Engineer: The target is the flagellar protein FliL from Oceanospirillales: MLKRLLLMVFLGALIQPAWAADEPVEGAEDDYVNYIELKPFVSNFVSPGKLRFLKCEITIQVTSSAAHHAVNYHKPEVRHEILMLLSSKEEEQLKTVDAQHLLAQEALGKVQQVLLAEEGEAFVADLFFTSFVLQ

The starting binder is this nanobody: EVQLAESGGGLVEPGGSLRLSCAASGRTSGINGMGWGRQAPGKQRELVATISSGGRIDYVDSVKGRFTISRDNAKNTVYLQMNSLKPEDTAVYYCNADYEDGDEDYYISWGQGTQVTVSS

In silico complex, binder last:
């Protein structure tokens, strides 16, 4: 507890807002990497003999502040397309690591298509599962 | 929570038409999209058509040009106009809605289904 308090005070005292007003950080956006963690997705599907569900967590990688804004602004459409894609899958397309990797690439494509249609640019660099539970 | 009620299924001859309706009720303010799936005997459920709140429409290839999805946002109702029906379209058709319920996860809900039978 004491170490956390000392770190916060030390860091806070050294930062000046005047640096944040400088617009020439456009070159720094080439090195910008940020991750957008979406709320978990829950999709159910019917297998012979029982109802089953998929719960997964998705992280989107963006490489500019414009991409970050675009994903957040269009999040309802991004969420919709991901849910529809997940709901379109049979169990065989969900249960192996290779199939899940393919699914992540498909989801990336769907998100990029949404952003291309809405913003004129695909924006998103990558998409991956940080949790994937089939029960 | 969102509840879904399908209607409009029935028996029709090949080449015929049916129009399905699905009304959403409950906490509908969080709905971001609606759609239709179907399950034929002995097969897993497949998506057929979706429409987002922003108006983006998608179809599975096997129904393109024959089926049309539309939505009445004021009534939270989605429609599936099915033309040029084939025996292969025989299935239980399920309505779905995707939504966010407060701080909770992203969800998809499915209705109870309506039977469509295409047979001479």

Analyst: All structures and outcomes here are model predictions, with no experimental test behind them.

Engineer: Numbering each chain sequentially, what does S52N/S53A/D103F/E104K do in the binder's CDR2 and CDR3 loops?

Analyst: It ranks lower than the starting design, which remains the reference. Binder Ser52 originally hydrogen-bonds to target Glu77 and rests against His80. Binder Ser53 only grazes Glu77, as Asp103 and Glu104 do target Lys39. The variant has no reliable pose, and the four effects cannot be separated.

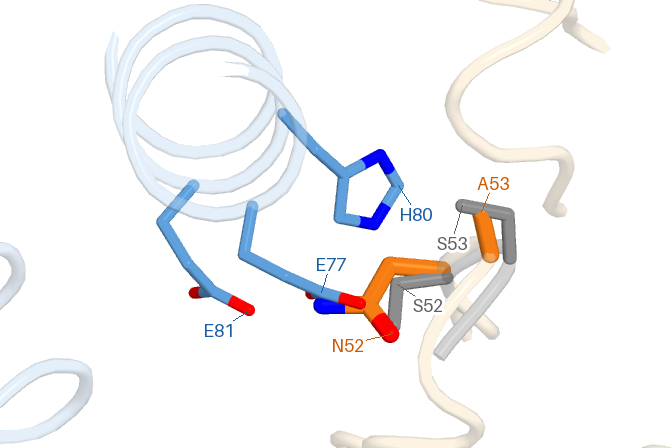
S52N and S53A overlaid on the reference pose, with old side chains gray, new ones orange, and target Glu77, His80 and Glu81 blue. Dashes in these pictures mark polar contacts in a single prediction; the description keeps to bonds found in a majority of the models.

Engineer: What about the charge reversal E100R in CDR3?

Analyst: That is predicted to be damaging. Binder Glu100 forms a salt bridge with target Lys39. Arginine would replace that attraction with two neighboring positive charges, a likely cause, although the variant cannot be placed with confidence.

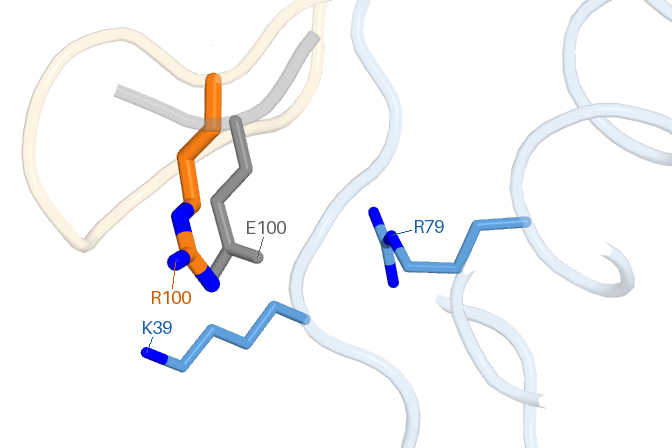
E100R with target Lys39 and Arg79.

Engineer: How does D98N/Y106H fare in the same loop?

Analyst: The pair is expected to hurt. Binder Asp98 makes a salt bridge with target Arg79, hydrogen-bonds to His80, and lies against His80, Leu83 and Met84. Binder Tyr106 contacts target Lys39, Phe41 and Arg79 while its backbone pairs with Pro40 and Val42. Either the lost charge or the smaller ring could matter, but the new geometry is uncertain.

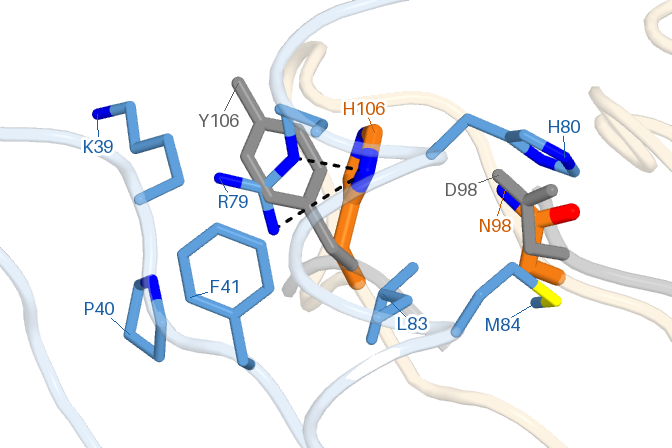
D98N/Y106H with target residues including Lys39, Phe41, Arg79 and His80.

Engineer: And D98P by itself?

Analyst: It ranks lower. Proline has no carboxylate to offer target Arg79 or His80, and it restricts the backbone. No dependable pose emerges, so these explanations are inferred from what aspartate does in the reference.

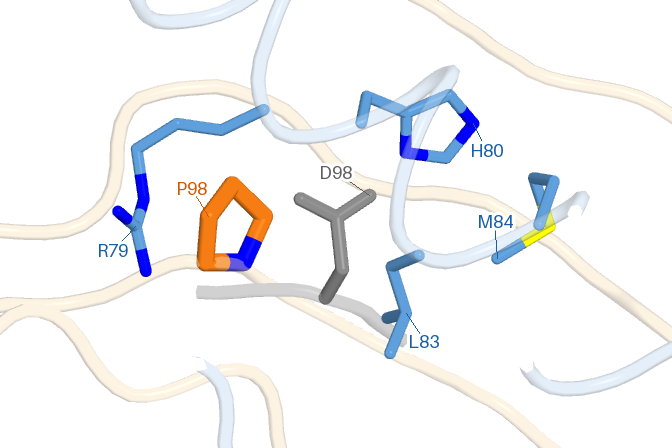
D98P with target Arg79, His80, Leu83 and Met84.

Engineer: What happens with G54D/Y99F, in CDR2 and CDR3?

Analyst: This variant is predicted to be damaging. Binder Gly54 only brushes target Glu77, and binder Tyr99 only brushes target Arg79. An aspartate near Glu77 might be repelled, but the variant's placement is unclear, and losing the tyrosine hydroxyl could also contribute.

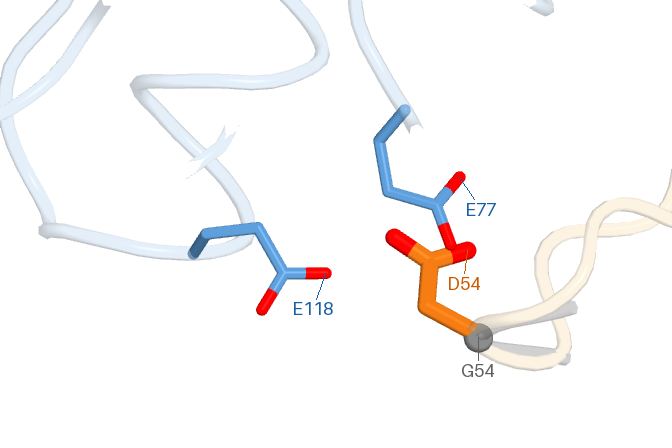
G54D overlaid on the reference pose, with target Glu77 and Glu118.

Engineer: What does Y107R do in CDR3?

Analyst: It ranks far higher and becomes the reference. Both tyrosine and arginine lie against target Val42. Elsewhere, binder Tyr106 gains contact with target Leu83, while binder Asp105 loses its salt bridge to target Lys55. The arginine shows no new charged partner, so the contacts do not explain a gain this large.

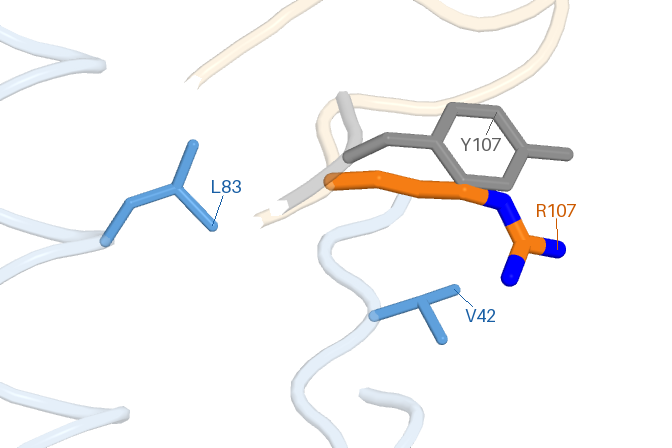
Y107R with target Val42 and Leu83.

Engineer: From there, how does D98P/R107V compare?

Analyst: It is expected to hurt badly. In this reference, binder Asp98 hydrogen-bonds to target His80 and touches Leu83, while binder Arg107 rests on target Val42. The variant, which has no trustworthy pose, combines a proline that was unfavorable alone with removal of the helpful arginine. Both may contribute.

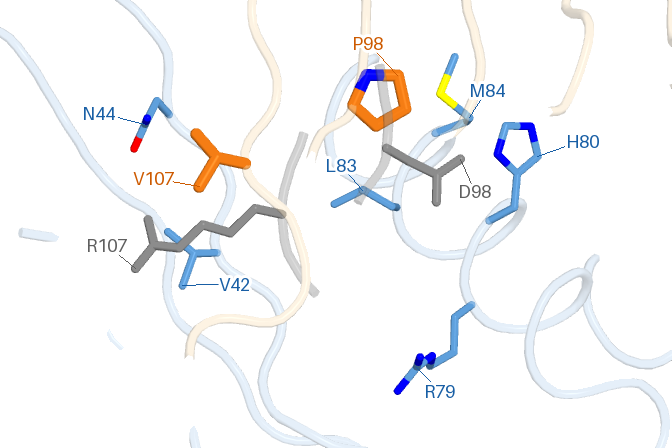
D98P/R107V with target residues including Val42, His80 and Leu83.

Engineer: What about a small polar residue there, D98S?

Analyst: Serine ranks lower. It keeps the hydrogen bond to target His80 and the contact with Leu83, but no longer packs against the histidine. In CDR1, binder Asn32 also loses its contacts with target Pro76 and Arg79. The hydrogen bond alone seems insufficient, and aspartate may help seat the neighboring loop.

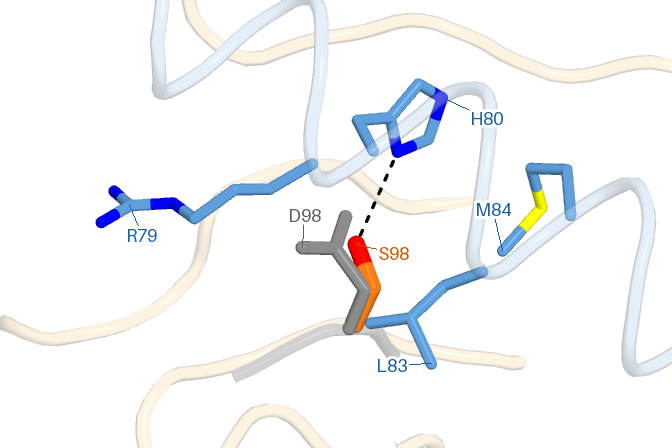
D98S with target Arg79, His80, Leu83 and Met84.

Engineer: And R107Y/I108F, two aromatics in CDR3?

Analyst: That is predicted to be strongly damaging. In the reference, binder Arg107 meets target Val42, and binder Ile108 fits against target Ser43, Met84 and Ser87. Restoring tyrosine undoes a large gain, which could account for the drop. Without a credible pose or a separate I108F variant, the effect of the bulkier phenylalanine stays unknown.

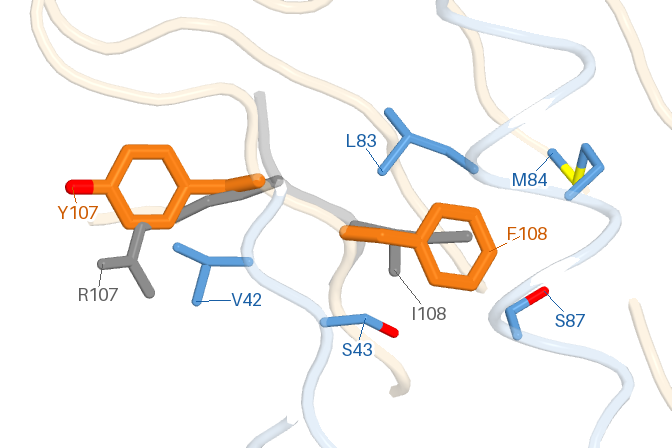
R107Y/I108F with target Val42, Ser43, Leu83, Met84 and Ser87.

Engineer: How does N32D/E100D do, in CDR1 and CDR3?

Analyst: It is predicted to be advantageous, and both mutations enter the reference. Binder Asp32 gives up asparagine's hydrogen bond to the backbone of target Pro76, but stays against Pro76 and Arg79 and adds a salt bridge to Arg79. Binder Glu100 had been bridging to both target Lys39 and Arg79, whereas the shorter Asp100 keeps only the Lys39 bridge here. Binder Tyr106 also loses contact with target Leu83. Giving each basic residue its own acidic partner may be the benefit, though neither mutation is isolated.

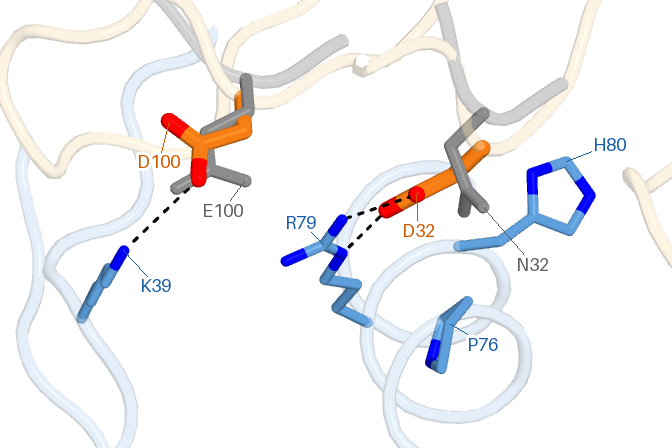
N32D/E100D with target Lys39, Pro76, Arg79 and His80.

Engineer: What comes of reversing a CDR2 charge with D58K?

Analyst: It is expected to hurt. Binder Asp58 sits near the like charge of target Glu81, and lysine turns that into a salt bridge. However, binder Arg56 switches from Glu81 to target Glu77, and binder Asp32 loses its packing and salt bridge with target Arg79. Relieving one repulsion may cost more elsewhere than it gains.

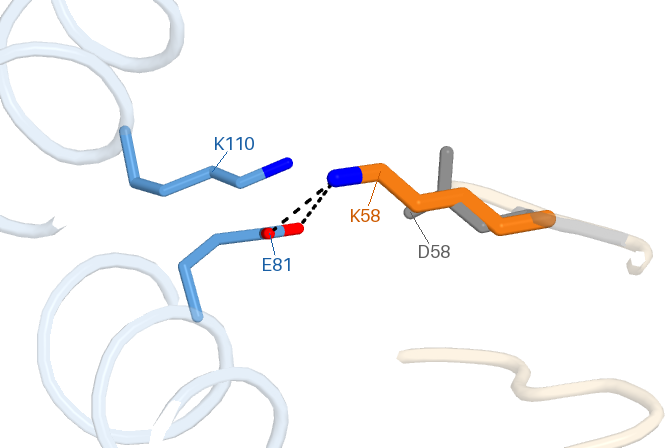
D58K with target Glu81 and Lys110.

Engineer: And with a CDR3 mutation alongside, D58K/E104G?

Analyst: This also ranks lower than the reference. Binder Lys58 again pairs with target Glu81, but now lies near the positive target Lys110. Binder position 104 only skims target Lys39 and Pro40 with either residue. Binder Arg56 and Asp105 gain salt bridges to target Glu118 and Lys55, respectively, and binder Ile108 gains contact with target Met84. These contacts do not readily explain the drop, though Lys58 is the likelier cause given its result alone.

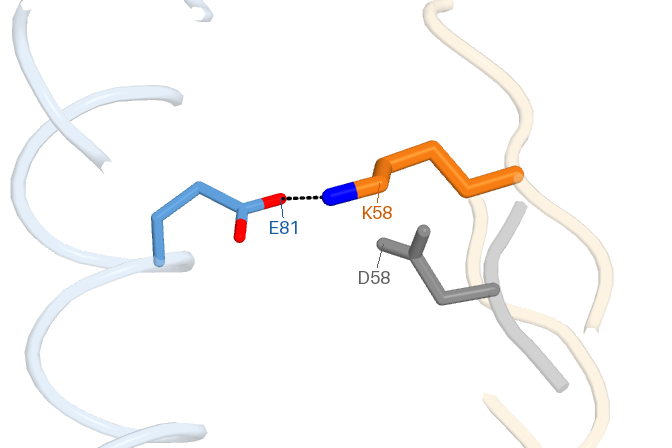
D58K with target Glu81.

Engineer: What about M34Y/G54A/E104G/D105E, spanning all three loops?

Analyst: Together they are expected to help, and this variant becomes the reference. Binder Glu105 keeps aspartate's contact with target Val42 and adds a salt bridge to Lys55, plausibly through its longer reach. Binder Ala54 makes a backbone hydrogen bond to target Glu77, which glycine hardly met. Binder Tyr34 grazes target His80, where methionine had no stable contact, and Gly104 remains marginal. The new polar contacts may explain the gain, but no single mutation can take the credit.

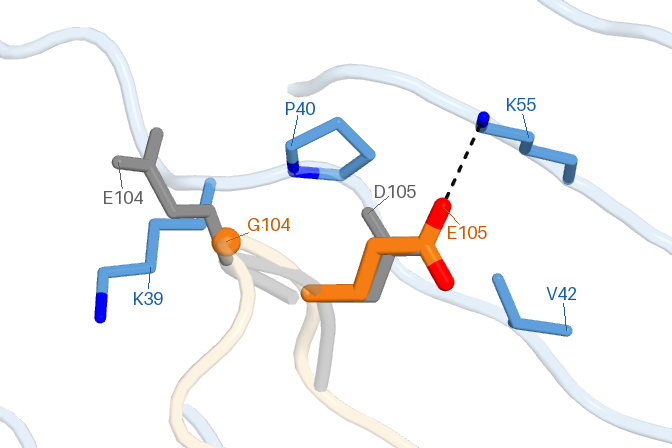
E104G and D105E with target Lys39, Pro40, Val42 and Lys55.

Engineer: How does Y34F/I57T/D98P/R107A compare, again across all three loops?

Analyst: It ranks far lower. Binder Pro98 still touches target Leu83 and Met84 but loses the hydrogen bond and packing with His80. Binder Ala107 scarcely reaches target Val42 and Leu83, and binder Arg56 stops packing against target Glu77. Binder position 34 still only grazes His80, and position 57 has no lasting contact either way, so the CDR3 mutations are the likelier causes.

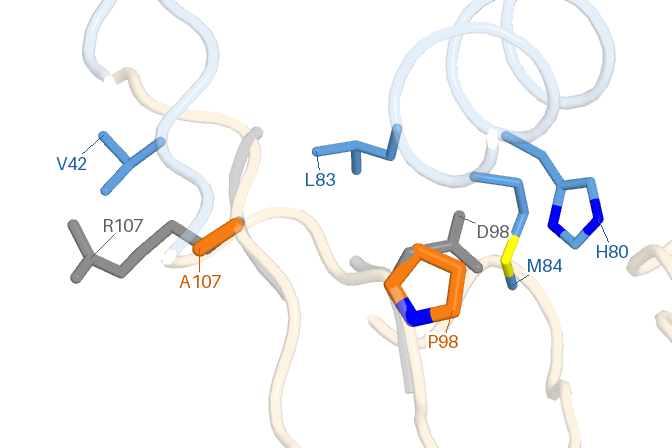
D98P and R107A with target Val42, His80, Leu83 and Met84.

Engineer: What does D98E do?

Analyst: It is predicted to be damaging. Glutamate keeps the charge, the hydrogen bond to target His80 and the packing with His80 and Leu83, but loses Met84. Binder Asp32 stops packing against target Pro76 and Arg79, and framework Leu47 loses target Ser88. Binder Ile108 gains a backbone hydrogen bond with target Asn44, and binder Trp110 meets target Ser87, apparently without compensating. The extra methylene may shift how the nanobody sits.

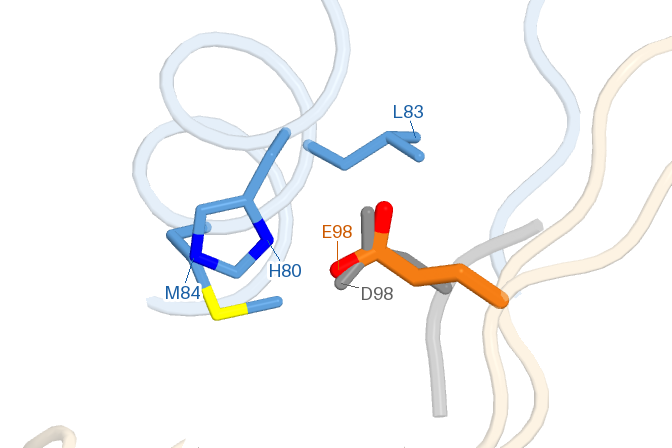
D98E with target His80, Leu83 and Met84.

Engineer: Which design is best overall?

Analyst: The one carrying N32D/M34Y/G54A/E100D/E104G/D105E/Y107R. It ranks far higher than the start and has a confidently predicted interface.

Its sequence is: EVQLAESGGGLVEPGGSLRLSCAASGRTSGIDGYGWGRQAPGKQRELVATISSAGRIDYVDSVKGRFTISRDNAKNTVYLQMNSLKPEDTAVYYCNADYDDGDGEYRISWGQGTQVTVSS

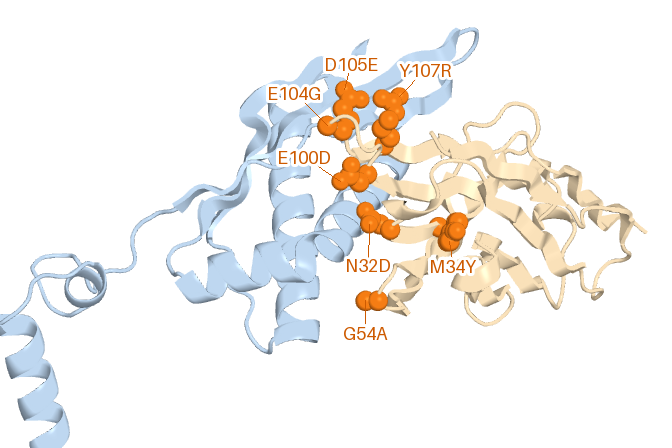
The whole final complex, with the target pale blue, the binder pale orange, and side chains that differ from the start as orange spheres.

Engineer: What does this target want from a binder?

Analyst: The predictions favor a CDR3 that pairs its backbone with target Pro40 and Val42 through binder Tyr106 and Ile108. Between them they favor arginine at 107, the one mutation giving a large gain alone. At binder position 98 they favor aspartate against target His80, Leu83 and Met84, where both length and charge seem to matter.

Around that core, they favor acids facing the target's basic residues: binder Asp32 with Arg79, Asp100 with Lys39 and, in the final design, Arg79, and Glu105 with Lys55. Those mutations arrive in groups, so their individual worth is uncertain. Binder Ser52, Ala54 and Arg56 supply polar partners for target Glu77, with Arg56 also reaching Glu81, while binder Leu47 and Thr50 cover target Met84.

The predictions disfavor proline, serine or glutamate at binder position 98, arginine at 100, and lysine at 58, even though that lysine makes a salt bridge. Every variant that gives up Arg107 also ranks far lower, although each carries other mutations too.